# Shaping a nanobody against a GntR family regulator

The target is a GntR family transcriptional regulator from Pseudomonadota, possibly just one domain of the protein.

Target sequence: MSSLANPSTPTPHWNPDAHADGNLREAIVQHIRIGIVSGQIAPDELLTVPSLSKSLGVSTTPIREALLELSNAGLIEPRRNRGFRVCSTSPKELEDLFSIRAQLESFALSLIEGCSEQEEAELHRLAKDVQASVEQGDTVGYVMTDRAFHQRLVSLAGNPKLTQLIMDLRNNMRLYGIETQAGRERQSKSVQEHFEMIRLICDGKSAVAAELVKPHILDWQPIFLEALKDAGGAA

Starting nanobody (VHH): QVQLQESGGGLVQAGGSLRLSCVASGRFFFFNPMVWFRQAPGKERKFVAAINIVKTDYAESVKGRFTISRDNAKNTVHLQMNSLKPEDTAVYYCHSESLFSGESYWGKGTQVTVSS

Modelled complex:
Amino acid sequence: MSSLANPSTPTPHWNPDAHADGNLREAIVQHIRIGIVSGQIAPDELLTVPSLSKSLGVSTTPIREALLELSNAGLIEPRRNRGFRVCSTSPKELEDLFSIRAQLESFALSLIEGCSEQEEAELHRLAKDVQASVEQGDTVGYVMTDRAFHQRLVSLAGNPKLTQLIMDLRNNMRLYGIETQAGRERQSKSVQEHFEMIRLICDGKSAVAAELVKPHILDWQPIFLEALKDAGGAA
Amino acid sequence: QVQLQESGGGLVQAGGSLRLSCVASGRFFFFNPMVWFRQAPGKERKFVAAINIVKTDYAESVKGRFTISRDNAKNTVHLQMNSLKPEDTAVYYCHSESLFSGESYWGKGTQVTVSS
Repeated sequence: MSSLANPSTPTPHWNPDAHADGNLREAIVQHIRIGIVSGQIAPDELLTVPSLSKSLGVSTTPIREALLELSNAGLIEPRRNRGFRVCSTSPKELEDLFSIRAQLESFALSLIEGCSEQEEAELHRLAKDVQASVEQGDTVGYVMTDRAFHQRLVSLAGNPKLTQLIMDLRNNMRLYGIETQAGRERQSKSVQEHFEMIRLICDGKSAVAAELVKPHILDWQPIFLEALKDAGGAA
Repeated sequence: QVQLQESGGGLVQAGGSLRLSCVASGRFFFFNPMVWFRQAPGKERKFVAAINIVKTDYAESVKGRFTISRDNAKNTVHLQMNSLKPEDTAVYYCHSESLFSGESYWGKGTQVTVSS
């Protein structure tokens, strides 16, 4: 039986005349960030301008700008003459991030003085989007919808600087173990917790919601640490 | 290991339609480009259509008749083929190349036969 493999693999012809360069750079940043934090792009992987330019069919300028933005966010770092290396997270860094998030997010919820019917409806819609992603086993969808829900929720505190700090931490935190059995179970439980937070906030019980969000965050920590230990292996 | 699996091929009369699917296994799918190629008997593989996170592209011979789309939740890329012609008869292959290793992944192919 003859082999179908050959040494010359055809490559796609990408149209180089994309006119939405600003939207293009941001799309590249968003997708690489999600790839890194969801684990689809592993630590120590090398991101280079030539390979991304070839693979995405875009010029080098939006690629270079996207990689610089991701580097400024701490997700990748330059390697001399070799592009950008995807950063890893130590167990200590994970513990520190969980500690900071639990405090900041609890503080944000404690500041909320109730919500309007329109705000409640929007939070419910966002919580249902998370639920749908969890039920579909859609890891990227879960990361994106969970971020949208928490961003809207903490924004009710009326402190844009606090919202920005919280979301900078969430959006640039590498996730571990979310596709394991324990991670899938934690995702399912978190959906119920989202609806409970909405109920508490909109019933004027923000202090109780602020106490609920702490274990909502911290219950992930052992799952992340176990997965990080497994990823590091028997190093 | 990453694997690509095509489905949806078959026999169809000229002017008909088929929908091909390519399911990717593994963690790379939503980010890596996905490409359809086809190979007629005795000919080289030719580009058909491609999709990545920012755009799509088509071979001139299929523009307006074929549409590529992506379902990230199911790790699946589709090729909707309309107004099929006998010249579209080929084995259709799904392909991706890792952004990091440069390693190529190919499906086994699915036969499309368009009778006149």

Numbering runs sequentially along each chain, with no antibody scheme. The target's site includes a loop around P12 and W14, a helix carrying H31, a strand from E45 to L47, a second helix from S51 to L56, and V140 farther along the chain. The nanobody meets it with its CDR loops and some framework.

All structures and effects on binding here are computed, and none has been measured. Each design adds nanobody mutations to the running best and is compared with it.

## CDR1, CDR3 and the target's helices

What does F30Y/S98H do to the starting design? It is predicted to boost binding and becomes the running best. In CDR1, F30 lay against the target's H31, I34, G35, Q40 and V140. Tyrosine keeps V140, and its hydroxyl allows a hydrogen bond to H31. In CDR3, H98 only grazes the target's E45. Elsewhere, the binder's N52 gains a hydrogen bond to the target's S55 backbone, and its E97 forms a salt bridge with the target's K54. The Y30 bond is a plausible cause, though neither mutation is tested alone.

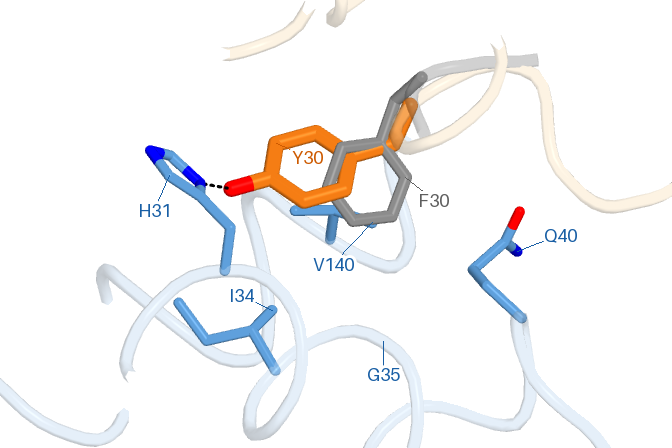
F30Y beside target H31, I34, G35, Q40 and V140, with the old side chain gray, the new one orange and target residues blue. Throughout, dashed lines are the polar contacts of just the one model drawn; the description keeps to bonds found in a majority of the models.

How does H98N/L99I, in CDR3, compare? Predicted binding is about the same, so the running best stays. N98 loses the faint touch on the target's E45, while I99 keeps leucine's contact with the target's S55 but not L52. Neither lost contact appears essential.

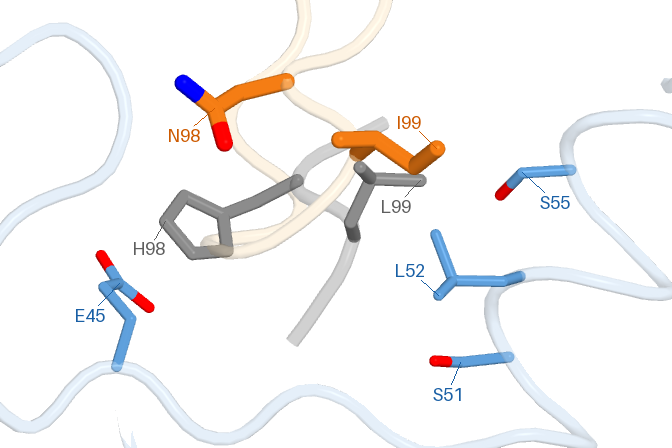
H98N/L99I with target E45, S51, L52 and S55.

What about F100D/S104Y, in the same loop? The modelled interaction gets weaker, and the pair is dropped. F100 rested on the target's I41, E45 and L47, whereas aspartate finds no lasting partner. Position 104 has none before or after. The pose shifts, and the binder's Y30 leaves the target's V140. A short, negative side chain is probably a poor match for hydrophobic residues beside a glutamate.

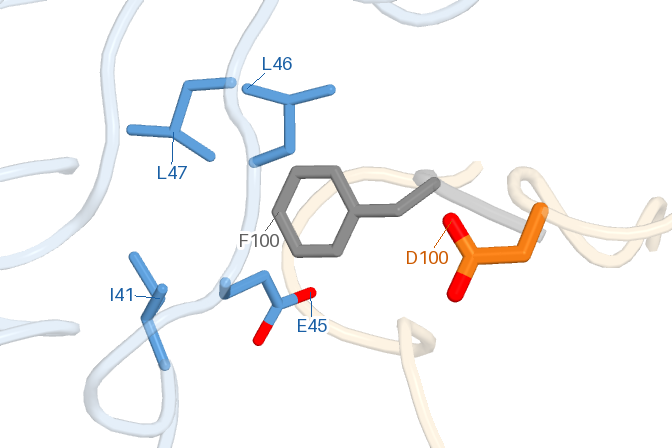
F100D with target I41, E45, L46 and L47.

What happens when Y30F/V54E changes CDR1 and CDR2 together? The design is predicted to bind far more weakly and has no reliable pose, so it is set aside. Y30F removes the hydroxyl that bonded to the target's H31, and V54E puts a charge where valine met the target's L24. Since the starting design docked with F30, the glutamate is a reasonable suspect.

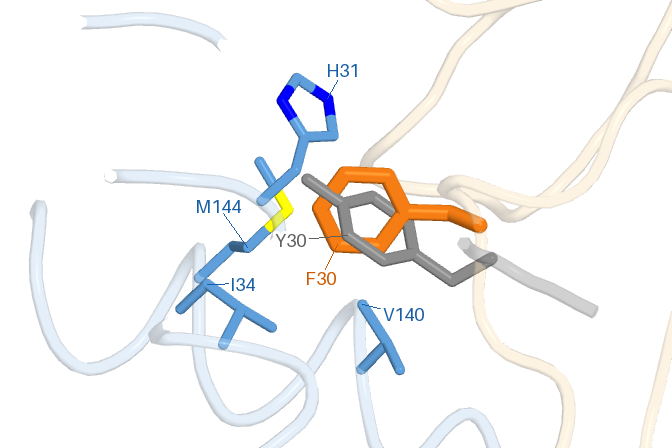
Y30F with target H31, I34, V140 and M144.

Does R27L/L99I, in CDR1 and CDR3, change the picture? It underperforms in silico and is not kept. R27 skimmed the target's G39, Q40, A42 and E45, but leucine holds none of them. I99 retains the target's L52 and S55, while the binder's K55 stops packing on the target's G57. L99I was tolerated earlier, which points tentatively to R27L, perhaps through the loss of positive charge near E45.

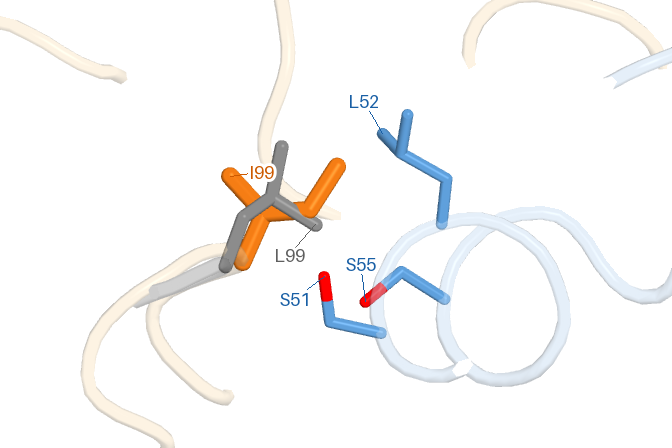
L99I with target S51, L52 and S55.

And L99S/S104Q, both in CDR3? This design is predicted to bind more tightly and becomes the running best. Leucine lay against the target's L52 and S55, whereas serine hydrogen-bonds to S55. Q104 just brushes the target's T9. The nearby aromatics also adjust: the binder's F100 gains the target's L52, F29 gains G35, and F31 trades I41 for L56. A small polar residue may satisfy the target's serine while leaving room for those rings, although Q104 could contribute.

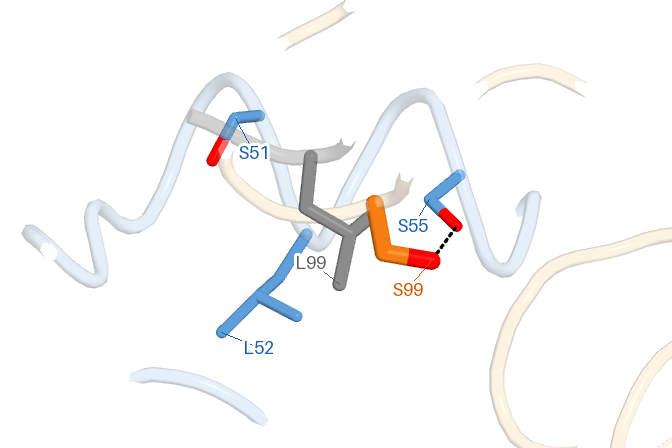
L99S with target S51, L52 and S55.

## CDR2, the W14 loop and neighboring contacts

What follows from F28D/K55V, in CDR1 and CDR2? Predicted binding diminishes sharply, no dependable pose emerges, and the running best stands. F28 had no steady partner. The binder's K55, however, lay along the target's W14, A18 and G57 and hydrogen-bonded to the backbone of N15 and G57. Valine has neither lysine's reach nor its amino group, which may explain the result.

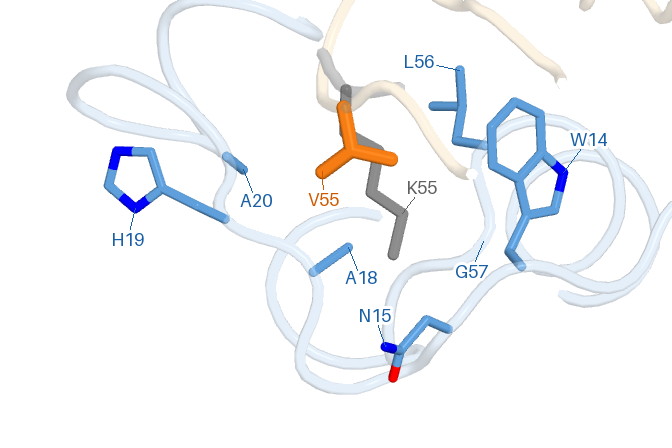
K55V laid onto the earlier design's pose, with target W14, N15, A18 and G57.

How does P33E/V54Y fare in those same loops? It underperforms badly in silico, with an uncertain pose, and is discarded. P33 lightly touched the target's W14 and S55, and V54 sat against the target's L24. Glutamate replaces a rigid ring with a flexible, charged chain, and tyrosine adds considerable bulk. Either could disturb the fit.

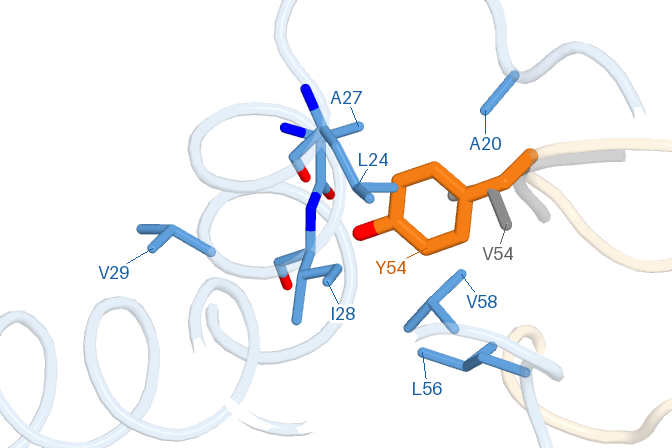
V54Y laid onto the earlier design's pose, with target L24, A27, I28 and L56.

What if the mutations are K55V/S99E, in CDR2 and CDR3? The modelled interaction gets much weaker, with no trustworthy pose, and neither is kept. The lysine that bonded to the target's backbone is again removed, and a longer, charged residue replaces the serine bonded to the target's S55. Both K55V designs lose their pose, which suggests lysine matters, though each carries another change.

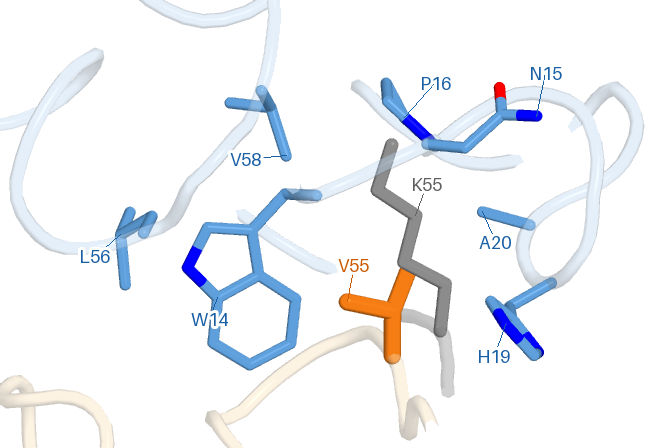
K55V with target W14, N15, P16 and L56.

Can a hydroxyl move from CDR1 to CDR3, as in Y30F/F100Y? The swap is predicted to diminish binding greatly and is dropped. F30 loses the hydrogen bond to the target's H31 and the packing on V140, keeping only a light touch on H31. F100 nestled among the target's I41, L47 and L52, but Y100 merely grazes L46 and S51. The hydroxyl seems useful beside a histidine and awkward in a hydrophobic patch.

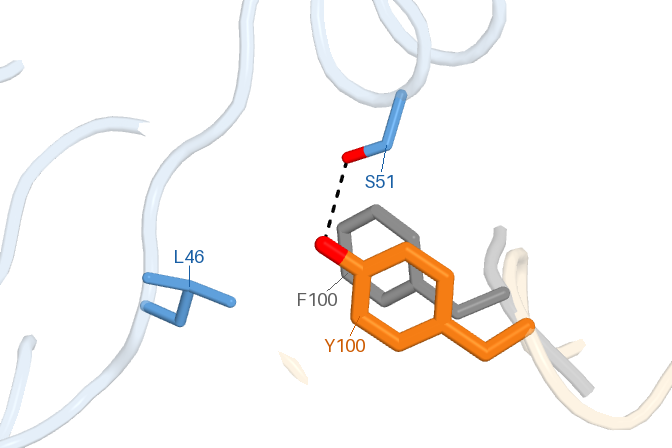
F100Y with target L46 and S51, the old binder laid onto the new pose.

Where does I51Y/S99D, in CDR2 and CDR3, lead? The design is predicted to bind much more weakly, cannot be placed with confidence, and is left behind. I51 scarcely met the target's W14, so a bulky tyrosine there may act through the nanobody's own structure. Aspartate brings a charge to the spot where serine bonded to the target's S55. The two effects cannot be separated.

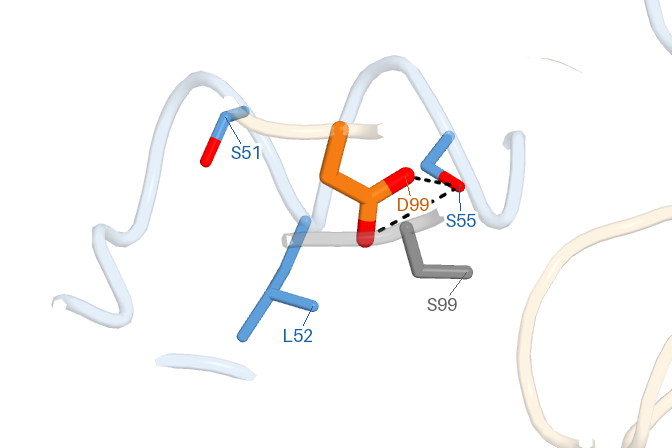
S99D with target S51, L52 and S55.

## The surface around the target's L52 and L56

What comes of F31A/N52W, in CDR1 and CDR2? The modelled interaction weakens greatly and the pose is unreliable, so the running best is unchanged. The binder's F31 covered the target's H31, I32, L52 and L56, a surface that alanine is too small to span. Its N52 packed on the target's W14 and L56 and hydrogen-bonded to the backbone of S55 and L56. Tryptophan is probably too large to copy that arrangement.

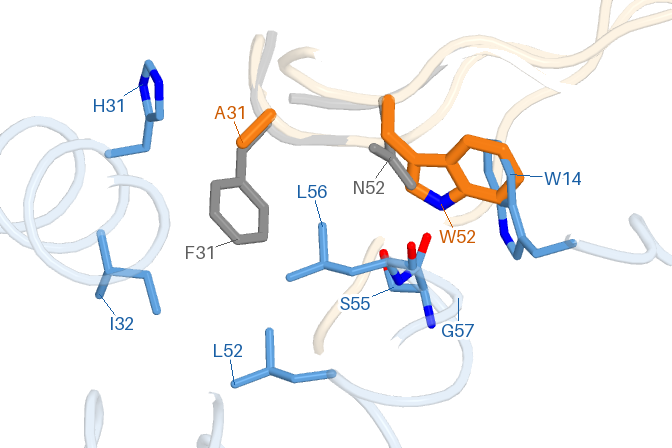
F31A/N52W laid onto the earlier design's pose, with target W14, H31, I32, L52, S55 and L56.

How about F31M/S99E, in CDR1 and CDR3? It underperforms by a wide margin in silico, lacks a convincing pose, and is not adopted. Methionine is hydrophobic but offers no flat ring to the target's H31, I32, L52 and L56. Glutamate again displaces the serine bonded to the target's S55, so the result cannot be assigned to methionine alone.

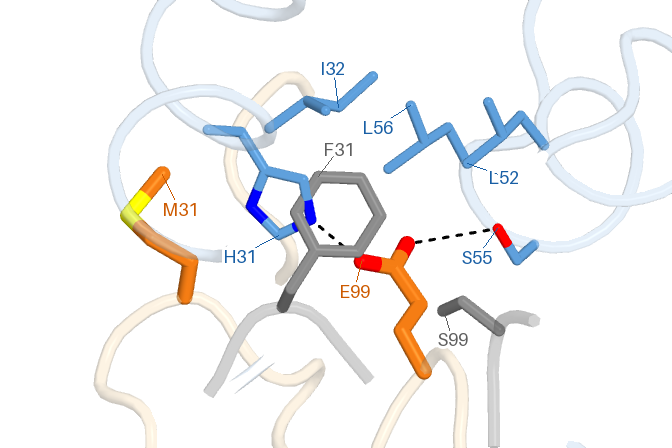
F31M/S99E with target H31, I32, L52, S55 and L56.

What do the adjacent CDR2 mutations I51P/N52S do? They are predicted to diminish binding severely, leave the pose in doubt, and are dropped. Proline restricts the backbone at a position that only brushed the target's W14. Serine may be too short to reach the target's S55 and L56 backbone as asparagine did. Together with N52W, this hints that the size of the binder's N52 matters.

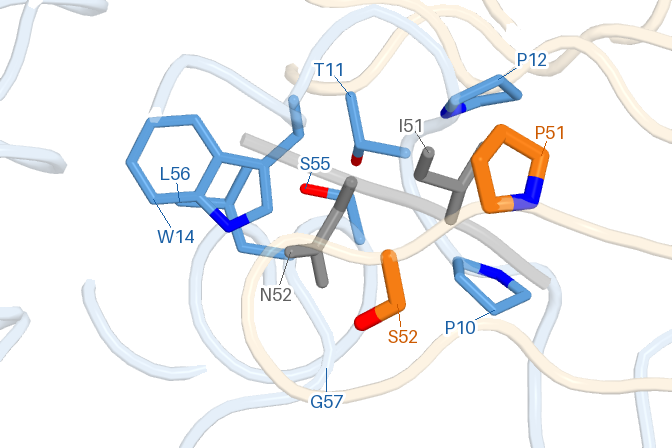
I51P/N52S with target P12, W14, S55, L56 and G57.

And F29M/F100Y, in CDR1 and CDR3? This design is predicted to bind far more weakly, has no settled pose, and is also dropped. Methionine replaces a ring that lay across the target's G35, Q40, I41 and V140. Tyrosine again adds a polar tip where F100 met the target's I41, L47 and L52. Both F100Y designs fare poorly, consistent with that patch preferring a nonpolar ring.

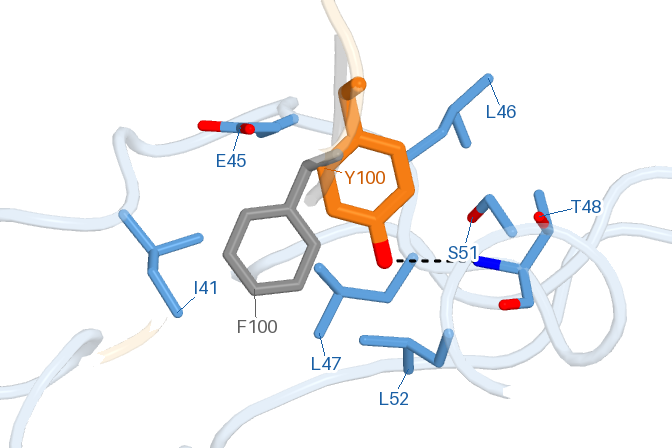
F100Y with target I41, E45, L47 and L52.

## CDR3 and its surroundings

What is the effect of H95M/S101R, in CDR3? It outperforms the running best in silico and takes its place. S101 hardly reached the target's E45, while the long, positive arginine packs against it and forms a salt bridge. M95 lightly touches the target's P10, where histidine had no steady contact. The charge pair is the likelier explanation, though the mutations arrive together.

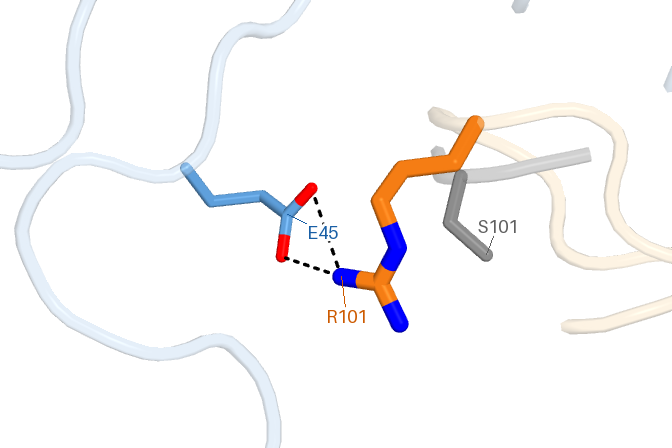
S101R with target E45.

How does F31V/G102Q, in CDR1 and CDR3, compare with that design? The modelled interaction gets far weaker, and the pair is not kept. Valine holds none of F31's contacts with the target's H31, I32, L52 and L56. Position 102 exchanges a faint touch on the target's L4 for equally faint ones on S51 and K54. The binder's M95 gains the target's P12, apparently too little to compensate. As with alanine and methionine, losing the ring is a likely cause, although glycine's flexibility may matter too.

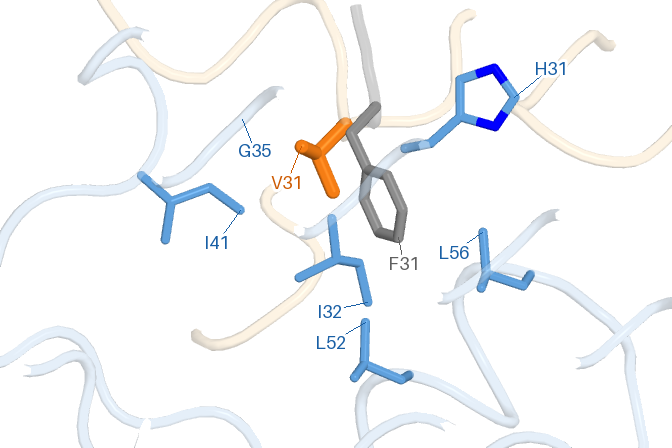
F31V with target H31, I32, L52 and L56.

## What this target wants

The overall best design carries F30Y/H95M/S98H/L99S/S101R/S104Q. It is predicted to bind far more tightly than the start, and its modelled interface is confident.

Final sequence: QVQLQESGGGLVQAGGSLRLSCVASGRFFYFNPMVWFRQAPGKERKFVAAINIVKTDYAESVKGRFTISRDNAKNTVHLQMNSLKPEDTAVYYCMSEHSFRGEQYWGKGTQVTVSS

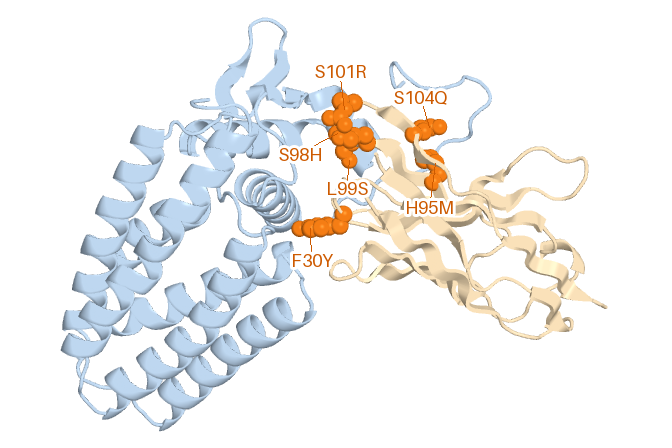
The whole final complex, with the target pale blue, the binder pale orange and side chains that differ from the start as orange spheres.

The predictions favor an aromatic core: the binder's F31 over the target's H31, I32, L52 and L56, its F100 against I41, L47 and L52, and its F29 across G35, Q40, I41 and V140. Around that core they favor well-matched polar partners: Y30 for the target's H31, a small S99 for its S55, E97 for its K54 and R101 for its E45.

In CDR2, they favor keeping N52 and K55, which bond to the target's backbone and pack on its W14, and a compact, hydrophobic V54 against the target's L24.

They disfavor nonaromatic replacements at binder position 31, aspartate or tyrosine at 100, acidic residues at 99, and charge or bulk at 54. Even lightly engaged residues such as the binder's R27, P33 and I51 deserve care. Because every mutation came with a partner, each of these preferences remains an inference.